Side-chain changes in a nanobody against a MarR family regulator

The target was a DNA-binding MarR family transcriptional regulator from Sphingomonadales.

Target sequence: MSDASLSGWMRALVGYVRSGEPDLTNRQMALLMIVYLTPGPHTVRGLARVLGVSKPVVTRALNTLGALGYLRRERDQDDRRNVFVVRTSSGADFLEGFKRNIRGSERGGDRDPDRRPALGQLAHAHR

Starting nanobody, numbered sequentially along the chain: QVQLQESGGGLVQAGGSLRLSCVASGRTISDDVSVWFRQAPGKERKFVAAILGRHTNYAESVKGRFTISRDNAKNTVHLQMNSLKPEDTAVYYCHSDDRRSDEEYWGKGTQVTVSS

Co-folded model of the target and the binder:
Amino acid sequence: MSDASLSGWMRALVGYVRSGEPDLTNRQMALLMIVYLTPGPHTVRGLARVLGVSKPVVTRALNTLGALGYLRRERDQDDRRNVFVVRTSSGADFLEGFKRNIRGSERGGDRDPDRRPALGQLAHAHR
Amino acid sequence: QVQLQESGGGLVQAGGSLRLSCVASGRTISDDVSVWFRQAPGKERKFVAAILGRHTNYAESVKGRFTISRDNAKNTVHLQMNSLKPEDTAVYYCHSDDRRSDEEYWGKGTQVTVSS
């Protein structure tokens, strides 16, 4: 990742912090984005596999995101043993705000055709 | 040891008000997601309200009647319950989710009884 790309990521994060939106952990944000940006159905086991974490970790994140109104769990009408993780209008609105922060950072960044080795993603630490 | 202690429950007539408090000890909860749940007899525990920073979220059944708030100086979360109905009768539980350590904490609950 180039320094320009990392600066763009920094500006998006600063925009998110300034937005006054709830300050989600990296794990919570990643789980939220998986549910909204990839096709379902989403289950606890499936999300645990994608994130590379245990089912209890996913369950805690779902409980928290659910309490904030950003996700909910819905029992399958045809087989009540099945529970799916579904989107909400509030979660969609939150991510629209995040997309605007990303777009704002891209407007501030300039393309640099002479890019150099990229650094890794910095979203590994829990804040 | 971390403990959450609810108070403010009791018996009240329909249309009345109660204010629940949840005092935390053993850690500061100002950065936690704080949640109120309730459990009616024979029913599963259900979400009531949550707060993180300035963001709040409410169950549909309590919107406009209940207000969650936090007093960081007293390490306390409150639930102001107005226009109470008999269907609000339940044990109310305080929950706090520690975002840093993957720990969660539960209070022992406080009984709210609303008579018609």

All structures and binding outcomes here were predicted by computation, and none was measured.

The first variant put lysine in place of Arg99 in the binder's CDR3. The arginine had hydrogen-bonded to the backbone of target Asp23 and rested against target Thr25. The predicted result was neither gain nor loss, so the starting design remained the current lead. Lysine kept both contacts and added a salt bridge to Asp23, while binder Arg54 lost its backbone bond with target Gly20. The two long, positive side chains appeared interchangeable here.

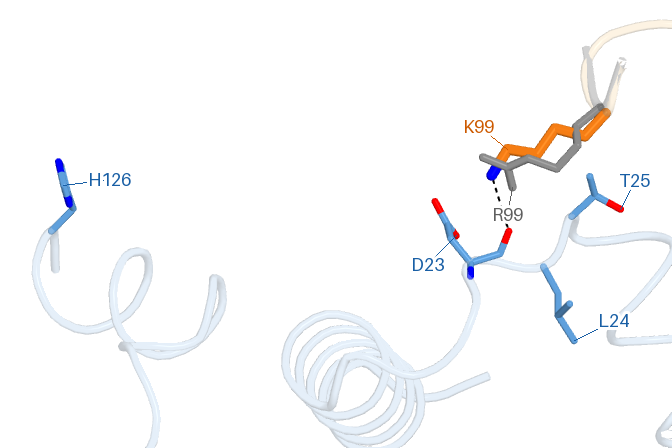
Lysine (orange) in place of binder Arg99 (gray), with target Asp23, Leu24 and Thr25 in blue. In every panel, a dashed line is a polar contact in that particular model; a bond that most other predictions lack is treated as absent in the text.

The next variant had aspartate in place of His55 in CDR2, with glutamate in place of Asp97 and leucine in place of Arg100 in CDR3. His55 had touched target Pro22, Leu68 and Tyr70 and bonded to the Leu68 backbone. Asp97 had formed a salt bridge with target Arg60 and a hydrogen bond with target Thr64, while Arg100 had no steady partner. Affinity was estimated to be lower than the current lead's. No reliable binding position emerged, perhaps because aspartate brought a charge against a largely nonpolar patch.

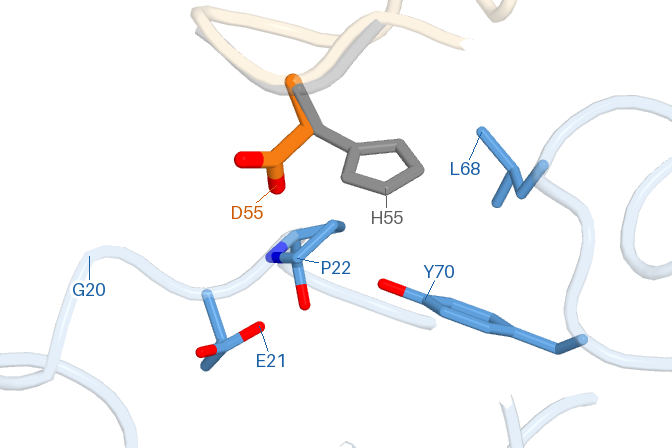
Aspartate in place of binder His55, laid onto the earlier pose near target Pro22, Leu68 and Tyr70.

Threonine in place of Asn57 came with isoleucine in place of both Asp97 and Asp102. Asn57, in CDR2, had bonded to the backbone of target Ala67 and touched target Leu68, and the two aspartates had paired with target Arg60 and Arg27, respectively. With these changes, modelled binding was weaker than for the current lead. The complex was uncertain, and the loss could not be assigned to any one change.

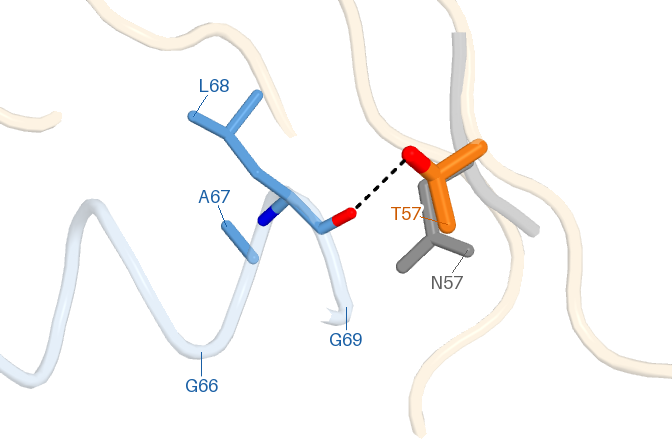
Threonine in place of binder Asn57, beside target Ala67 and Leu68.

Tyrosine in place of His55 was then paired with leucine in place of Arg100. Of the old residues, only the histidine had held steady contacts, on target Pro22, Leu68 and Tyr70. Predicted affinity was reduced, and the binder could not be placed with confidence. The larger ring may have fitted poorly, although the leucine could also have been responsible.

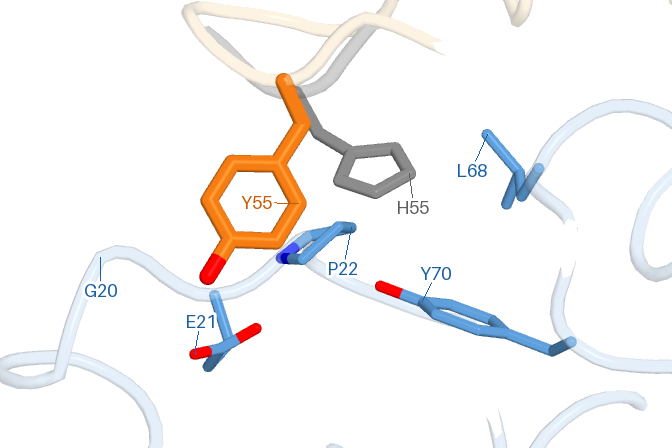
Tyrosine in place of binder His55, laid onto the earlier pose near target Pro22, Leu68 and Tyr70.

Another variant combined asparagine in place of Asp98, which had only grazed target Arg60, with leucine in place of Arg100. According to the prediction, it bound worse than the current lead, with no dependable pose. Every variant carrying Leu100 had now lost ground, suggesting that Arg100 might matter indirectly, though that change was never tested alone.

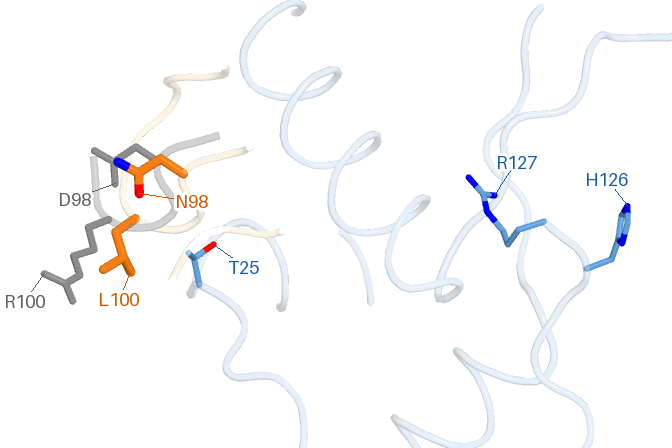
Asparagine and leucine in place of binder Asp98 and Arg100, with target Thr25, His126 and Arg127.

Valine in place of Asp97 was tried alone, removing that residue's salt bridge to target Arg60 and hydrogen bond to target Thr64. The model estimated that this boosted binding, and the variant became the current lead. Valine only brushed Thr64. Binder Glu104 gained a hydrogen bond to target Asn63, binder Asp102 traded its backbone bond to Arg60 for packing, and binder Val33 and Arg54 lost contacts. These shifts did not clearly explain the gain, but a charged group pays to shed water, and the aspartate's bonds may not have covered that cost.

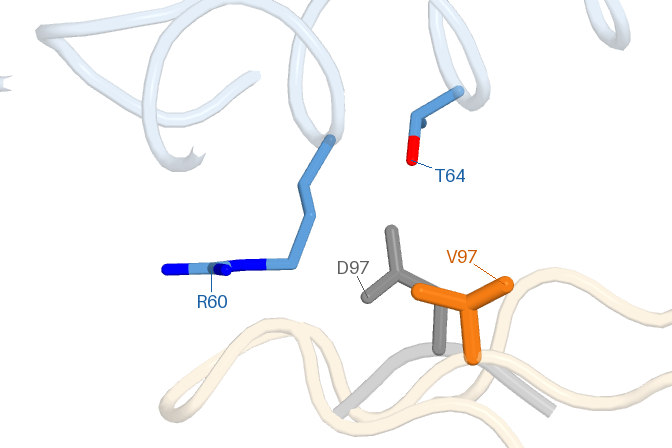
Valine in place of binder Asp97, beside target Arg60 and Thr64.

With Val97 carried forward, CDR2 received asparagine in place of Arg54 and glycine in place of Asn57. Arg54 had scarcely reached target Gly20, whereas Asn57 had engaged target Ala67 and Leu68. This variant was dropped, being predicted to bind far worse. Its pose was unresolved, but glycine has no side chain to take over the asparagine's contacts, which plausibly contributed.

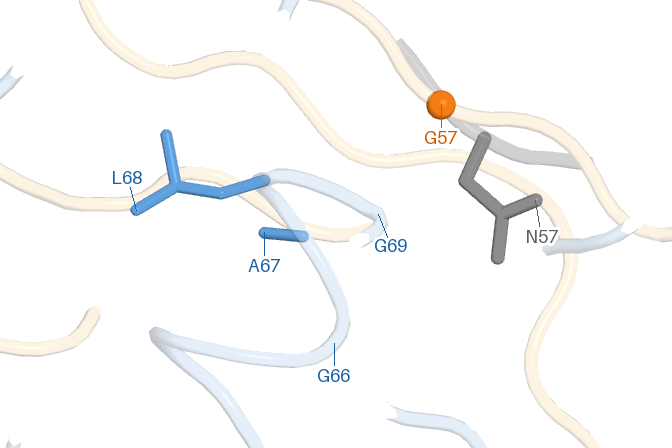
Glycine in place of binder Asn57, beside target Ala67 and Leu68.

Lysine in place of Asp102 reversed the charge of a CDR3 residue that had leaned on target Arg60. Affinity was estimated to be far lower than the current lead's. No trustworthy contacts could be read, though repulsion between lysine and arginine was a reasonable explanation.

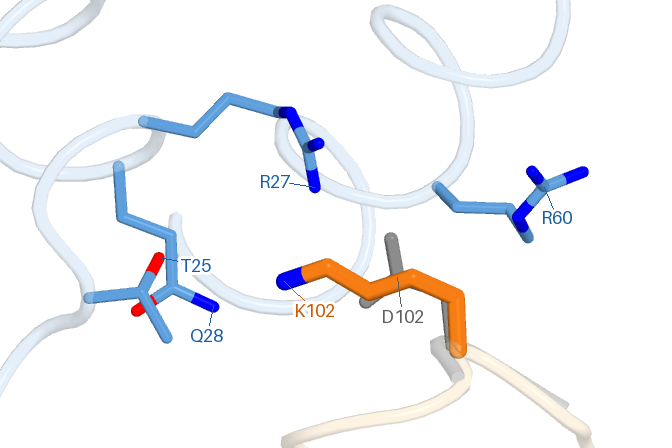
Lysine in place of binder Asp102, laid onto the earlier pose near target Arg27 and Arg60.

Proline in place of Asp102 altered the same contact with target Arg60. With proline there, computed binding was much weaker than for the current lead, and the binder found no settled position. Proline removes the negative charge and restricts the backbone, and either effect might have disturbed the loop.

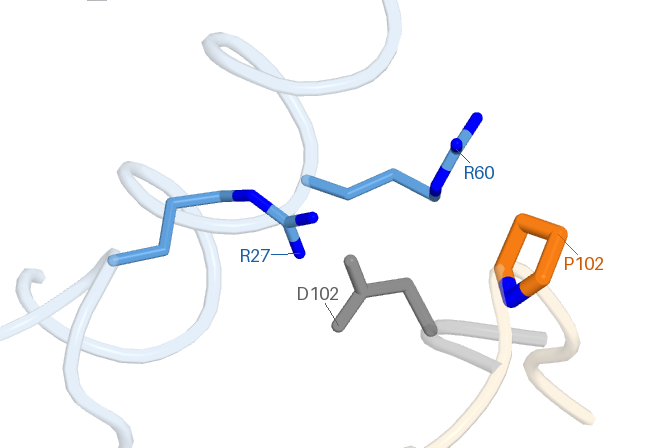
Proline in place of binder Asp102, laid onto the earlier pose near target Arg27 and Arg60.

Next came glycine in place of Arg54, aspartate in place of Asn57 and asparagine in place of Asp102. On the target, the old residues had respectively grazed Gly20, held Ala67 and Leu68, and touched Arg60. Predicted affinity was sharply reduced, without a credible pose. One possible cause was that aspartate's side chain, unlike asparagine's, cannot donate a hydrogen bond to a backbone carbonyl.

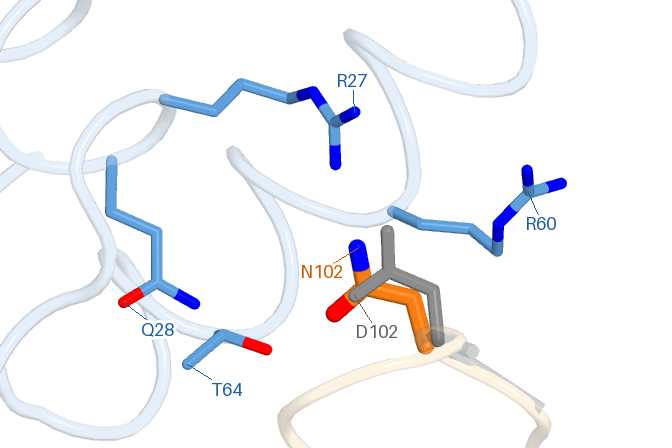
Asparagine in place of binder Asp102, laid onto the earlier pose near target Arg27, Gln28 and Arg60.

Asparagine in place of Asp98 returned, now with glutamine in place of Arg99. In the current lead, Asp98 had no steady contact, while Arg99 lay against target Asp23 and bonded to its backbone. According to the prediction, this variant bound far better, and both changes joined Val97 in the current lead. Gln99 touched target Thr25 and hydrogen-bonded to target Gln28. Binder Val33 regained target Thr64, and binder Glu104 lost its bond to target Asn63. The Gln28 bond may have helped, but Asn98, despite lacking a steady partner, could have shaped the loop.

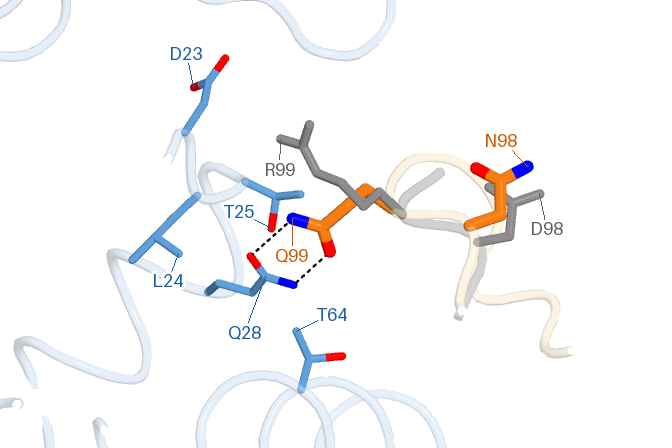
Asparagine and glutamine in place of binder Asp98 and Arg99, with target Asp23, Thr25 and Gln28.

Lysine in place of Gln99 was combined with tyrosine in place of Arg100. The glutamine had engaged target Thr25 and Gln28, and the arginine still lacked a partner. The model estimated that the pair greatly diminished binding. Lys99 touched Thr25 and made a salt bridge and backbone bond with target Asp23, while Tyr100 made no lasting contact. Losing the Gln28 bond, or binder Arg100, may have outweighed the new charge pair.

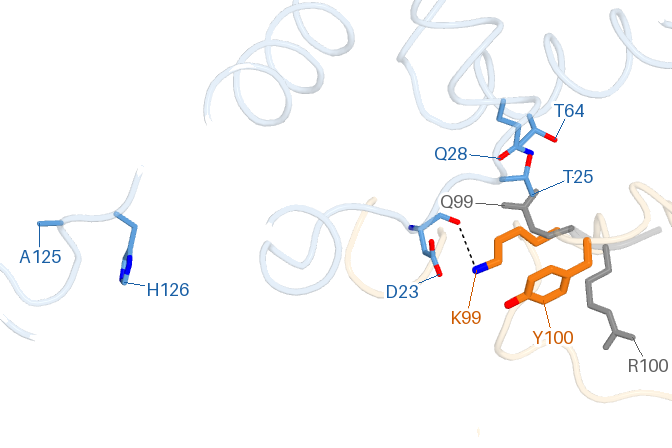
Lysine and tyrosine in place of binder Gln99 and Arg100, with target Asp23, Thr25 and Gln28.

Tyrosine in place of Gln99 changed only the residue touching target Thr25 and Gln28. The variant was predicted to bind far worse and was set aside. Tyr99 packed against target Asp23 and Thr64 and made backbone-mediated bonds with Asp23 and Gln28. Binder Arg100 gained a salt bridge to Asp23, and binder Val33 lost Thr64. These plausible-looking contacts did not explain so large a loss.

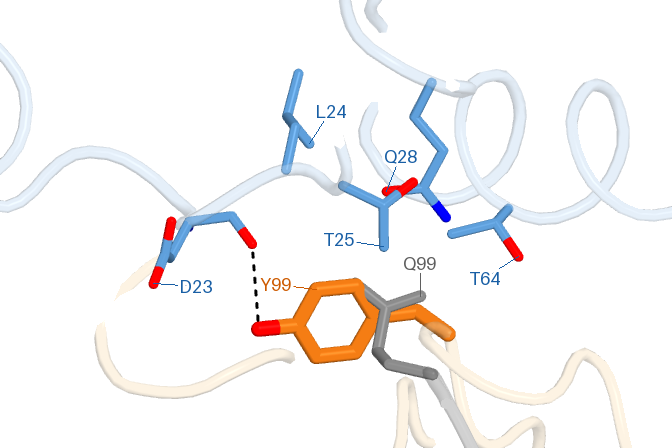
Tyrosine in place of binder Gln99, among target Asp23, Gln28 and Thr64.

Arginine in place of Leu52 accompanied leucine in place of Gln99. Leu52, in CDR2, had nestled against target Pro22 and Leu68, and Gln99 had bonded to target Gln28. Estimated affinity fell far below the current lead's, and the arrangement was uncertain. A charge on the nonpolar patch and the missing glutamine bond were both possible causes.

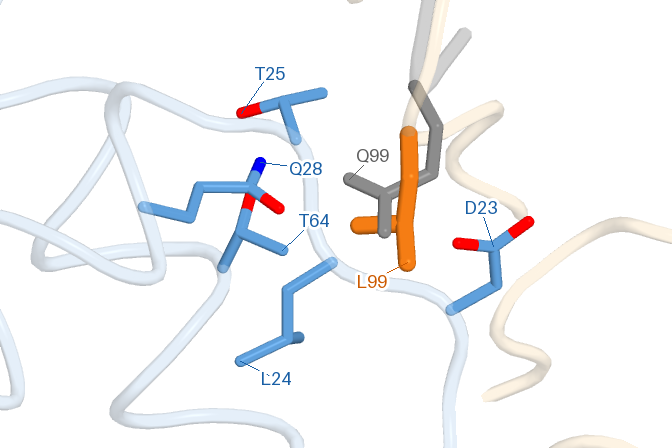
Leucine in place of binder Gln99, near target Thr25, Gln28 and Thr64.

Tyrosine in place of Asn57 altered the binder's contact with target Leu68 and the Ala67 backbone. With this single change, modelled binding was much weaker than for the current lead. No convincing pose formed, and the site seemed to suit a compact amide better than a bulky ring.

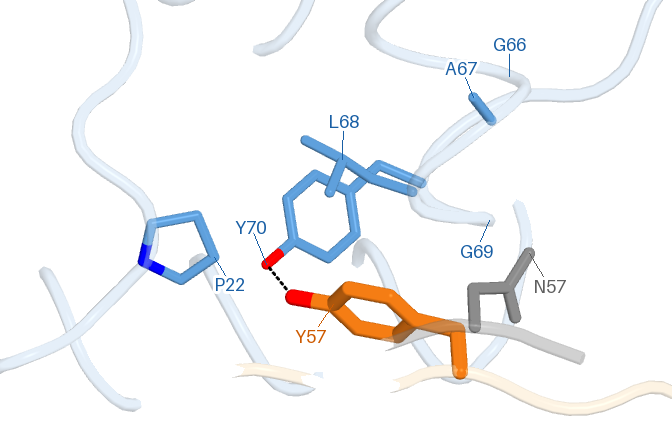
Tyrosine in place of binder Asn57, near target Ala67, Leu68 and Gly69.

Aspartate in place of Arg54, phenylalanine in place of Gln99 and glycine in place of Asp102 came together. On the target, Arg54 had skimmed Gly20, Gln99 had engaged Thr25 and Gln28, and Asp102 had packed against Arg60 and formed a salt bridge with it. Predicted affinity improved, and this became the current lead. The binder shifted, with Phe99 lying against target Asp23, Leu24 and Thr64 and bonding through its backbone to target Gln28 and Thr64. The Gly102 backbone bonded to target Asn63. Binder Val33 moved from Thr64 onto target Ala67 and Leu68, and binder Val35 gained contact with Ala67 as binder Phe47 and Ala50 left it. Glycine's flexibility may have helped the ring settle, but no variant separated the three changes.

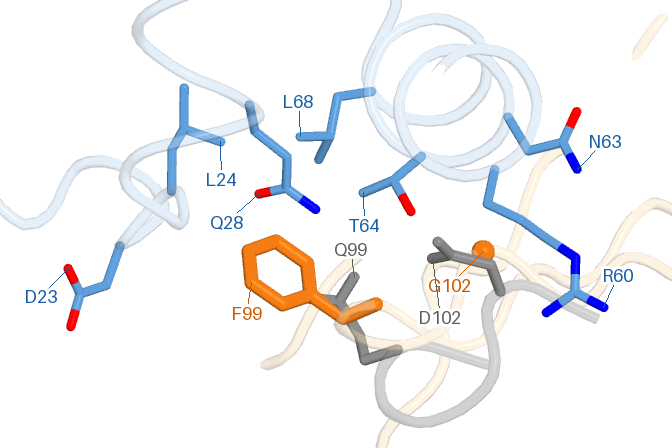
Phenylalanine and glycine in place of binder Gln99 and Asp102, with the old binder laid onto the new pose near target Leu24, Gln28, Asn63 and Thr64.

That variant was the best overall, carrying Asp54, Val97, Asn98, Phe99 and Gly102. It was predicted to bind far better than the starting design, with a confidently modelled interface.

Final sequence: QVQLQESGGGLVQAGGSLRLSCVASGRTISDDVSVWFRQAPGKERKFVAAILGDHTNYAESVKGRFTISRDNAKNTVHLQMNSLKPEDTAVYYCHSVNFRSGEEYWGKGTQVTVSS

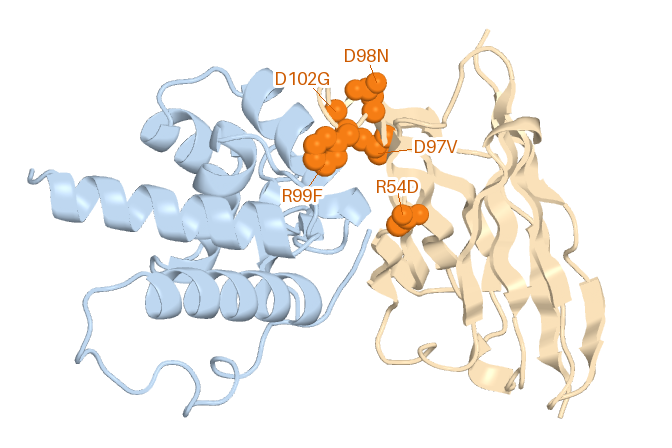
The whole final complex, with the target pale blue, the binder pale orange and side chains that differ from the start as orange spheres.

The predictions favored nonpolar cover for target Ala67 and Leu68, supplied by binder Val33, Val35, Phe47 and Leu52, with His55 against target Pro22. They also favored asparagine at binder position 57, which ended up bonded to target Ser90 and the Leu68 backbone. Every variant that altered position 52, 55 or 57 fared worse, although only Tyr57 was tested alone.

In CDR3, the predictions favored a small nonpolar valine at 97, finally seated against target Asn63, Thr64 and Ala67, and backbone hydrogen bonds from positions 98, 99 and 102. Position 99 seemed to depend on context: glutamine did well alongside Asn98, tyrosine did poorly, and phenylalanine did well with Asp54 and Gly102 in a shifted pose. The predictions argued against lysine or proline at 102 and, less firmly, against replacing Arg100. Salt bridges were a poor guide, since variants that added one at target Asp23 gained nothing, while two predicted improvements gave one up at target Arg60.